A minibinder for a Clavibacter pterin-binding domain-containing protein

The target is a pterin-binding domain-containing protein from Clavibacter.

Target sequence: MHRIGSGLLAVALGATALGGLAWATTQHPDAQPPLAVAAAAEEADPSPSVSPTPAPASASVDLSAPWRGPANSVLAGIMEDFPDDVAEARLEGDVPTVASSGAAPAEVVERLRALERPYDVQEGLGISSVELNQVVGALSERTLVVAPDRTFAIGASVRDRAFTVDIGASSSDDPSDLRVDVDELEDRIRAGIPAADLAGFDVVVTVDPRFTIGY

Starting binder: MKKLREDTIVKLRPILPEVGRPPVIYALPPMPYSEAPEAIRRFAEKYEDNPDVSVFVDIISPDGEFPDVIAPEGYEIVVKEVRGNILHAEVKRR

Predicted structure:
């Protein structure tokens, strides 16, 4: 008895130039985060005596910095392992960056420290990847009801604290009416989402008649 | 035997992952149901090498009837929900 647009609107990567990015729920439901141990940041960890770490097998000719691949792998692992705690884990320029719903789990910080590079942890966002994906899914289901004849893309921007709903025009659109359509579409879309679920994020609806997605 | 109306519409909704960011949900332009099996096959083949891509389909039947949905060769259509005149399903590899 699954609803489409709920937990089965899993992992997606699309043409990101058209809007914000969002996670679908791809992790096992309710994977419990490890205990957040504030004391785990203390220097009692003997991990520095790690086995000699040889150069990775990817140390061939590289037109970009060789550290970026391993860093992205760590960030992807953080998203896989802590979807109830972390909203986003990616490189911001050259800086591994994690946005955490509350305090970052100690293991997340430990993994970032193991990169031996500067990193950034943003805490207190108020929403996790699982919750972001649930809202994106709900917005997709609502938008399908409100604008079934249109192309659309739904994502989230943690940076802008906004869910984005980018709507393409149908072949029958009258450009002179686009503003009226946007306000009405936004009201109807927002009405389907409980405000508490948004965690203080905005919902931004745009209509762009040039927005299309090929198949 | 009842047939789907000629004005039945299908809408593909791929969910595409991004590393370290929330995925994006797309809804492609609607198409007539008669074109859907081939379009589903072409889209699913385009992303068959990416196991993280999920493809959903929505079948919008004007009269609310959903006789047998024909899956493209090599794929199955797994119905998830029927709500009003919309059937929600996932495309899966057999």
């Amino acid at each position: 008895m699954h609803r489409i647009g709920s937990g089965l609107l899993a992992v997606a990567l699309g043409a990101t130039a058209l809007g914000g990015l969002a996670w679908a729920t791809t992790q096992h439901p309710d994977a419990q985060p490890p205990l957040a141990v504030a004391a785990a940041a203390e220097e009692a960890d003997p991990s520095p005596s790690v086995s000699p770490t040889p150069a990775p097998a990817s140390a061939s000719v590289d037109l970009s910095a060789p550290w970026r691949g391993p860093a992205n792998s760590v960030l992807a692992g953080i998203m896989e392992d802590f979807p109830d705690d972390v909203a986003e884990a990616r490189l911001e320029g050259d800086v591994p960056t994690v946005a955490s719903s509350g305090a970052a789990p100690a293991e997340v910080v430990e993994r970032l420290r193991a990169l031996e590079r500067p990193y950034d942890v943003q805490e207190g966002l108020g929403i996790s990847s699982v919750e972001l994906n649930q809202v994106v899914g709900a917005l997709s289901e609502r938008t399908l009801v409100v604008a079934p004849d249109r192309t659309f893309a739904i994502g989230a921007s943690v940076r802008d604290r906004a869910f984005t709903v980018d709507i393409g025009a149908s072949s029958s659109d009258d450009p002179s009416d686009l503003r009226v359509d946007v306000d009405e579409l936004e009201d109807r879309i927002r009405a389907g989402i409980p405000a508490a679920d948004l965690a203080g994020f905005d919902v931004v609806v745009t209509v762009d008649p040039r927005f299309t997605i090929g198949y | 035997m009842k047939k789907l109306r000629e004005d039945t519409i299908v809408k593909l909704r791929p969910i595409l992952p991004e590393v370290g960011r929330p995925p994006v949900i797309y809804a492609l332009p609607p198409m007539p149901y008669s074109e859907a099996p081939e379009a589903i096959r072409r889209f699913a083949e385009k992303y068959e090498d990416n196991p993280d891509v999920s493809v959903f389909v929505d079948i919008i039947s004007p009269d609310g009837e959903f006789p047998d949905v024909i899956a493209p060769e090599g794929y199955e259509i797994v119905v998830k929900e029927v709500r009003g005149n919309i059937l929600h399903a996932e495309v899966k590899r057999r």

Every structure here, and every verdict on binding, is computed rather than measured.

The first mutant changes the binder's proline 17 to tryptophan. Taken alone, this edit is predicted to make binding far tighter. Pro17, in the first strand, has no steady contact, whereas Trp17 rests against target Leu9, Ala12 and Asn133. The large ring plausibly covers surface that proline cannot reach, and losing proline may also suit the strand. As the pose shifts, binder Arg13 forms a salt bridge with target Glu141, and binder Phe43 and Lys46 reach target Ile213. This mutant becomes the reference, the best design so far, on which new edits are made and judged.

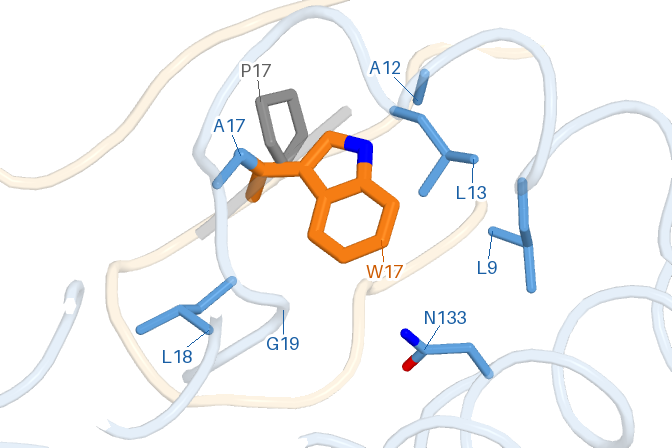
Proline 17 to tryptophan, with the old side chain gray, the new one orange, and target residues including Leu9, Ala12 and Asn133 blue. These views use one predicted model apiece and draw its polar contacts as dashes; a bond that most other predictions lack is treated as absent in the text.

Adding valine 19 to proline, leucine 28 to glycine and lysine 46 to arginine should leave predicted binding about the same. Binder Pro19 only grazes target Ala76, where valine packed. Binder Gly28 gives up leucine's contacts with target Ile213 and Tyr215 but makes a backbone hydrogen bond to the tyrosine, which binder Leu12 now also touches. These gains may offset the losses. In the helix, binder Arg46 keeps lysine's hydrogen bond to the target Ile213 backbone. The reference stays.

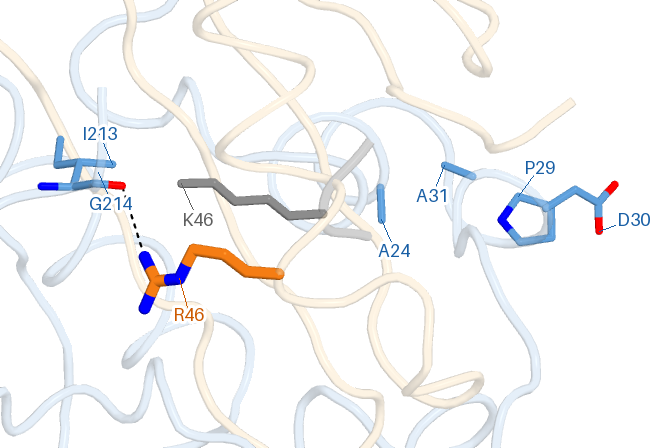
Lysine 46 to arginine, with target Ala24, Ile213 and Gly214.

Next come glutamate 18 to glycine, valine 19 to leucine and alanine 27 to valine. The prediction for this mutant is much worse binding. Binder Gly18 merely brushes target His28, and binder Leu19 trades packing on target Ala76 for glancing contacts. Binder Val27 holds target Phe152 as alanine did, but binder Arg13 loses target Glu141 and Leu144. A floppier loop or a bulkier strand residue could be responsible, though the edits cannot be separated. None is kept.

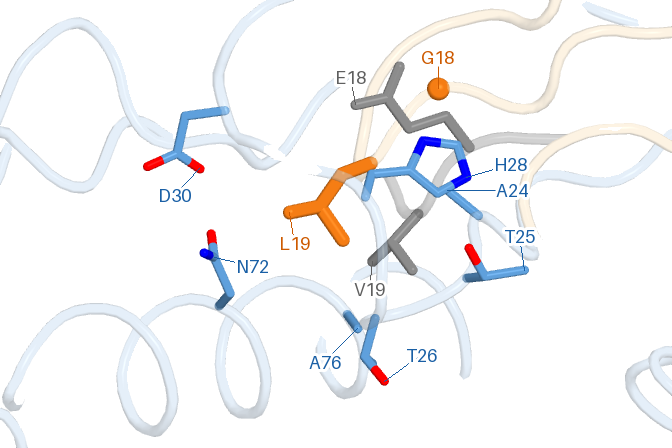
Valine 19 to leucine and glutamate 18 to glycine, with target His28, Asp30, Asn72 and Ala76.

If glutamate 18 to arginine, valine 24 to alanine and phenylalanine 43 to tyrosine are built in, the binder is expected to be a looser partner. The contacts do not explain why. Before and after, binder position 18 has no steady partner, position 24 skims target Ile154, and the ring at 43 lies against target Ile213. These edits are dropped.

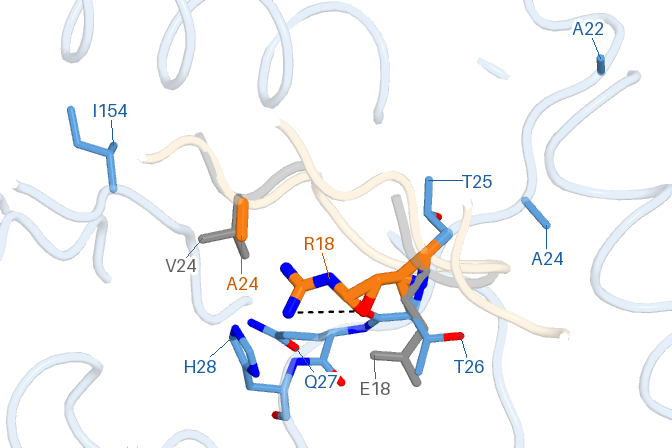
Glutamate 18 to arginine and valine 24 to alanine, with target Gln27, His28 and Ile154.

On its own, arginine 83 to lysine gives a mutant predicted to bind about as tightly as the reference. In the binder's fourth strand, Arg83 has no steady contact and Lys83 only just reaches target Glu141, so swapping positive side chains probably matters little. Binder Trp17 lets go of target Asn133 with no evident net cost. Arginine stays.

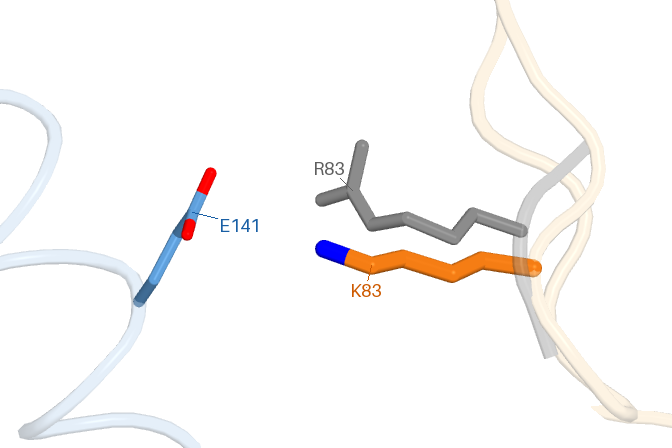
Arginine 83 to lysine near target Glu141, with the old binder laid onto the new pose.

Adding alanine 27 to glycine, proline 29 to valine and proline 30 to aspartate should make modelled binding much weaker. Binder Gly27 keeps the backbone hydrogen bond to target Phe152 but loses the packing. Binder Val29 gains target Ile213 and Tyr215, while binder Asp30 loses proline's contact with target Asp149. Removing both prolines may loosen this loop, and the two aspartates may repel each other. The mutant is set aside.

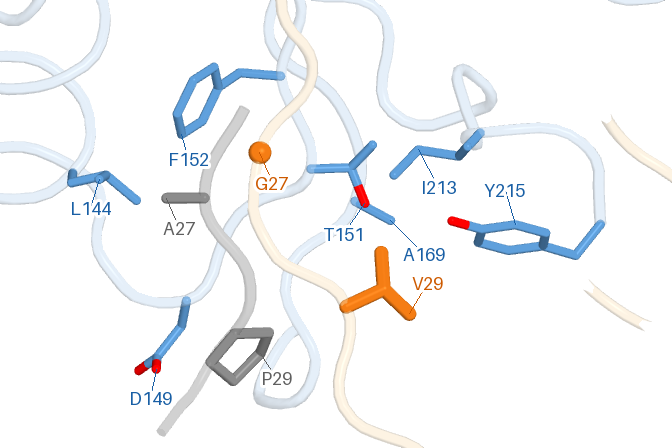
Alanine 27 to glycine and proline 29 to valine, with target Asp149, Phe152, Ile213 and Tyr215.

For valine 19 to proline by itself, the computed verdict is essentially no difference in binding. Valine's packing on target Ala76 gives way to light touches on target Ala76 and Ala89, and binder Trp17 again leaves target Asn133. Neither lost contact seems essential. The reference is unchanged.

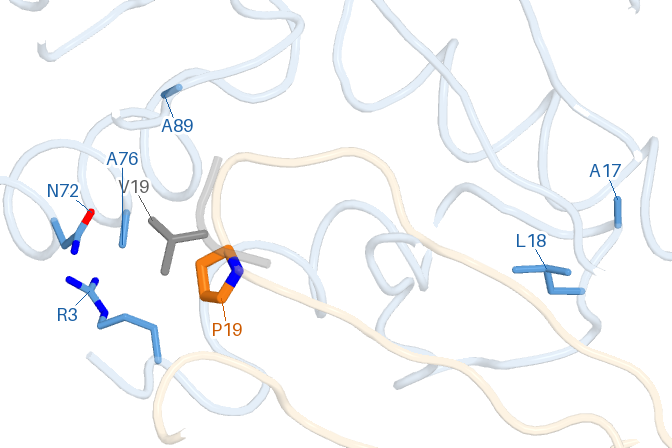
Valine 19 to proline, with target Asn72, Ala76 and Ala89.

If valine 19 to proline, alanine 27 to glycine and phenylalanine 56 to asparagine go in together, the target is predicted to find the binder a tighter partner. Binder Pro19 again makes only light contact, and binder Gly27 keeps just its backbone bond to target Phe152. Position 56, in the binder's third strand, has no steady contact either way.

The gains appear elsewhere as the pose shifts. Binder Lys11 settles against target Phe152, perhaps using room left by alanine's methyl group, and binder Pro14 and Phe43 meet target Trp23. In exchange, binder Phe43 and Lys46 release target Ile213. No single edit can take the credit, though Pro19 alone was neutral. All three carry forward in the new reference.

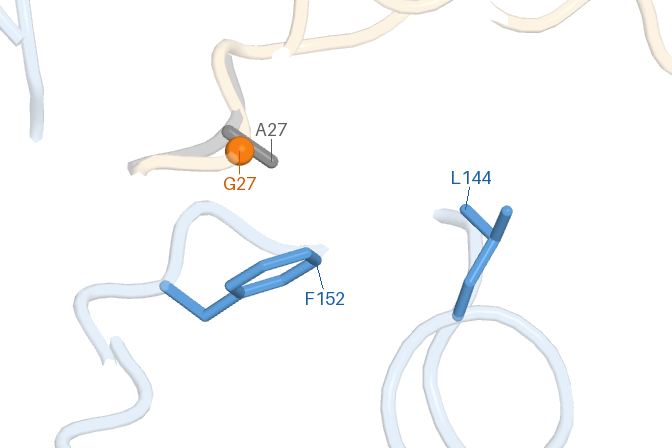
Alanine 27 to glycine, with target Leu144 and Phe152.

Taken alone, returning tryptophan 17 to proline is predicted to make binding far weaker. In this reference, binder Trp17 lies against target Asn133, while proline finds no steady partner. Binder Pro14, Tyr26 and Phe43 all come away from target Trp23. Since earlier mutants lost the Asn133 contact harmlessly, the likelier explanation is that tryptophan supports the wider pose in a way proline cannot. Trp17 stays.

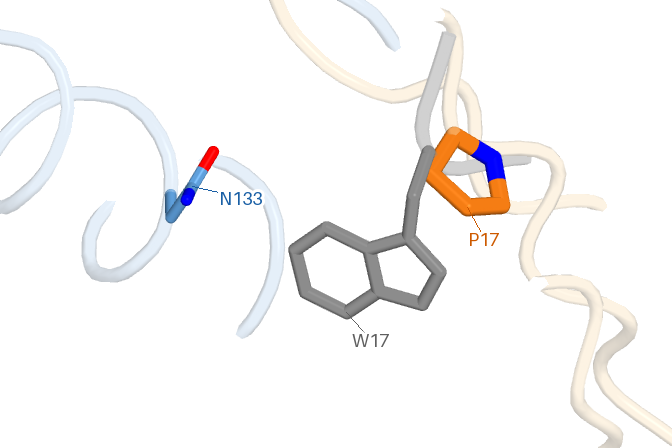
Tryptophan 17 to proline, with target Asn133.

Adding asparagine 50 to leucine, valine 53 to asparagine and isoleucine 86 to arginine is expected to leave binding much as it is. Binder position 50 has no steady contact either way, and position 53 loses only a faint touch on target Trp23. In the binder's fifth strand, position 86 swaps hydrophobic packing on target Leu144 for a salt bridge with target Glu141. Some packing on target Trp23 and Phe152 disappears while binder Phe43 regains target Ile213, so the changes may balance. The edits are not retained.

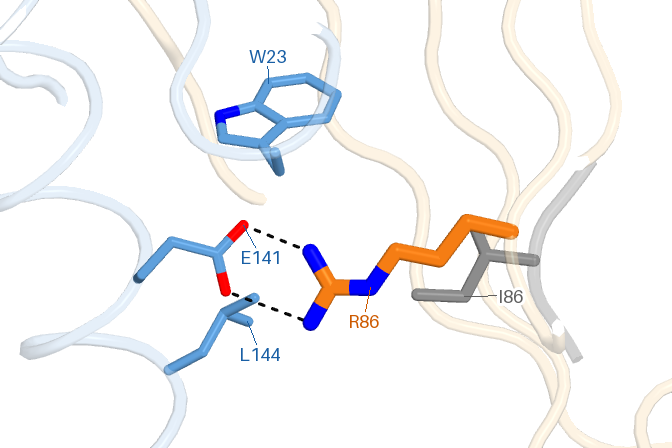
Isoleucine 86 to arginine, with target Trp23, Glu141 and Leu144 and the old binder laid onto the new pose.

If proline 14 to valine is introduced, the modelled binder is about as tight a partner as before. Binder Pro14, in the first strand, sits against target Trp23, whereas Val14 has no steady contact. The pose is different, however, so this says little about that contact's worth in the reference pose. Proline stays.

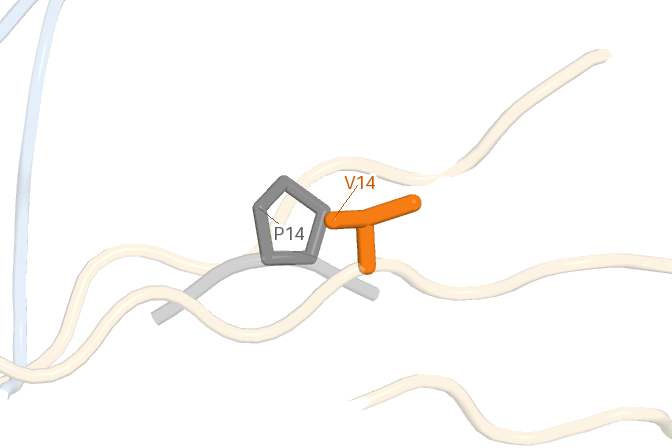
Proline 14 to valine, with the old binder laid onto the new pose and no target residue close enough to draw.

Tried alone on the current reference, arginine 83 to lysine is again predicted to bind about equally well. This time binder Arg83 both leans on target Glu141 and forms a salt bridge with it. Lysine loses the packing but keeps the bridge, suggesting that either positive side chain serves. The reference stands.

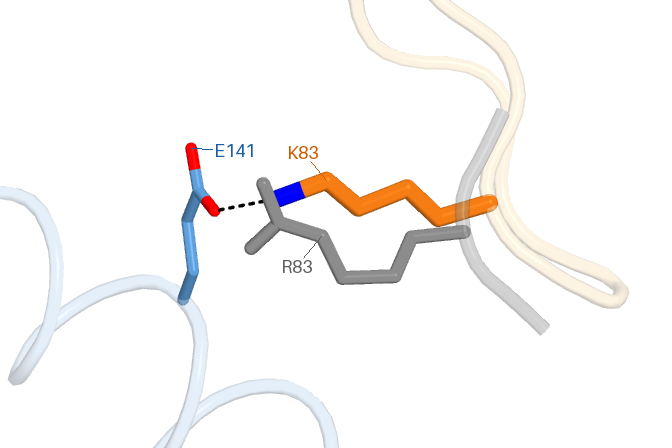
Arginine 83 to lysine, with target Glu141.

By itself, methionine 31 to isoleucine gives a mutant expected to bind about as tightly as the reference. In the loop after the binder's second strand, Met31 has no steady contact, while Ile31 meets target Tyr215, as does binder Ala39. Binder Tyr47 loses its packing on target Trp23, which may cancel the gain. Methionine stays.

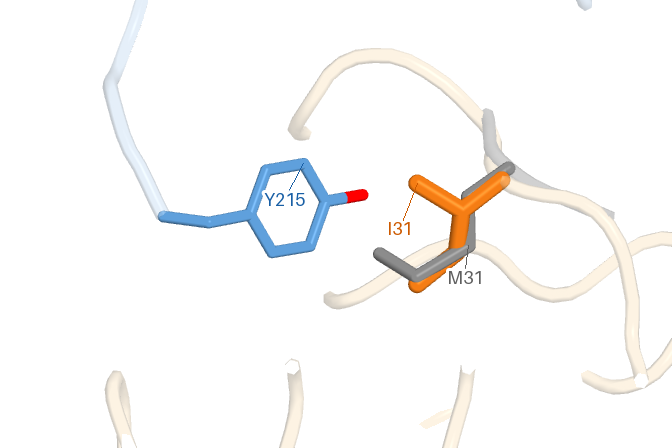
Methionine 31 to isoleucine near target Tyr215, with the old binder laid onto the new pose.

Adding tryptophan 17 to proline, leucine 28 to glycine and lysine 46 to arginine should make computed binding far weaker. Binder position 17 loses target Asn133. Binder Gly28 replaces packing on target Ile213 and Tyr215 with a backbone hydrogen bond to the latter, and binder position 46 remains at the fringe. Proline 17 is the likely cause, since it does similar damage alone and the other two edits were tolerated in an earlier combination. The mutant is discarded.

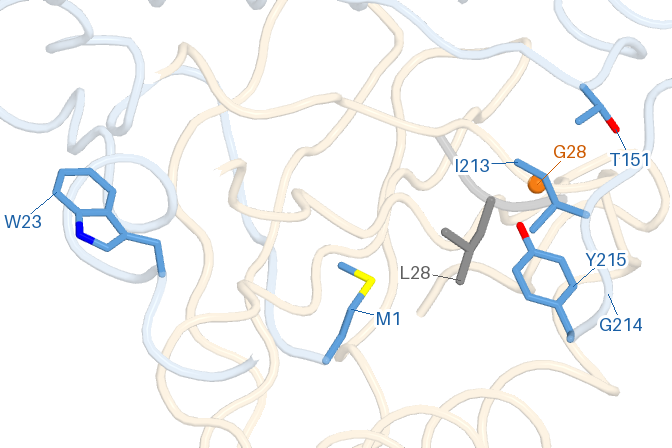
Leucine 28 to glycine, with target Thr151, Ile213 and Tyr215.

With tryptophan 17 to proline, leucine 28 to glycine and asparagine 56 to phenylalanine, the prediction is much worse binding. Binder Pro17 again lacks tryptophan's contact, binder Gly28 only skims target Ile213 and Tyr215, and binder position 56 still has no steady partner. Binder Pro14, Phe43 and Tyr47 lose their packing on target Trp23. Proline 17 could account for the drop, so the effect of position 56 remains unresolved. The reference holds.

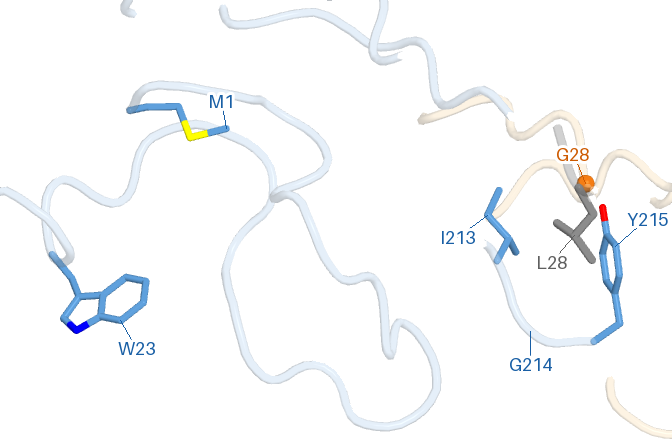
Leucine 28 to glycine, with target Trp23, Ile213 and Tyr215.

The best design overall carries proline 17 to tryptophan, valine 19 to proline, alanine 27 to glycine and phenylalanine 56 to asparagine. It is predicted to bind far better than the starting binder, and its interface is modelled with confidence.

Final binder: MKKLREDTIVKLRPILWEPGRPPVIYGLPPMPYSEAPEAIRRFAEKYEDNPDVSVNVDIISPDGEFPDVIAPEGYEIVVKEVRGNILHAEVKRR

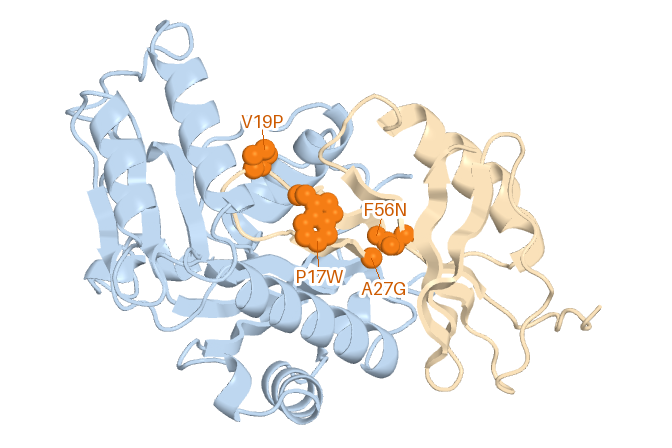
The whole final complex, with the target pale blue, the binder pale orange and the side chains that differ from the start as orange spheres.

Above all, the predictions favor tryptophan over proline at binder position 17, a preference isolated in both directions, although no other residue was tried there. The favored design also pairs its second strand with the target, through backbone hydrogen bonds from binder Ile25 and Gly27 to target Ile154 and Phe152. Around that strand, hydrophobic and aromatic side chains meet the target: binder Ile25 on target Val136, binder Tyr26 and Leu28 on target Ile213, and binder Pro14, Leu16, Tyr26, Phe43 and Tyr47 around target Trp23. Most of these were never tested singly. Near target Glu141, either arginine or lysine suits binder position 83, and binder position 19 accepts valine or proline.

The clearest thing to avoid is proline at binder position 17. The predictions also disfavor three binder combinations whose members cannot be blamed individually: Gly18 with Leu19 and Val27, Arg18 with Ala24 and Tyr43, and Gly27 with Val29 and Asp30. A new contact with target Tyr215 or Glu141 brings no predicted gain in the mutants that give up other packing for it, so an edit is best judged across the whole interface.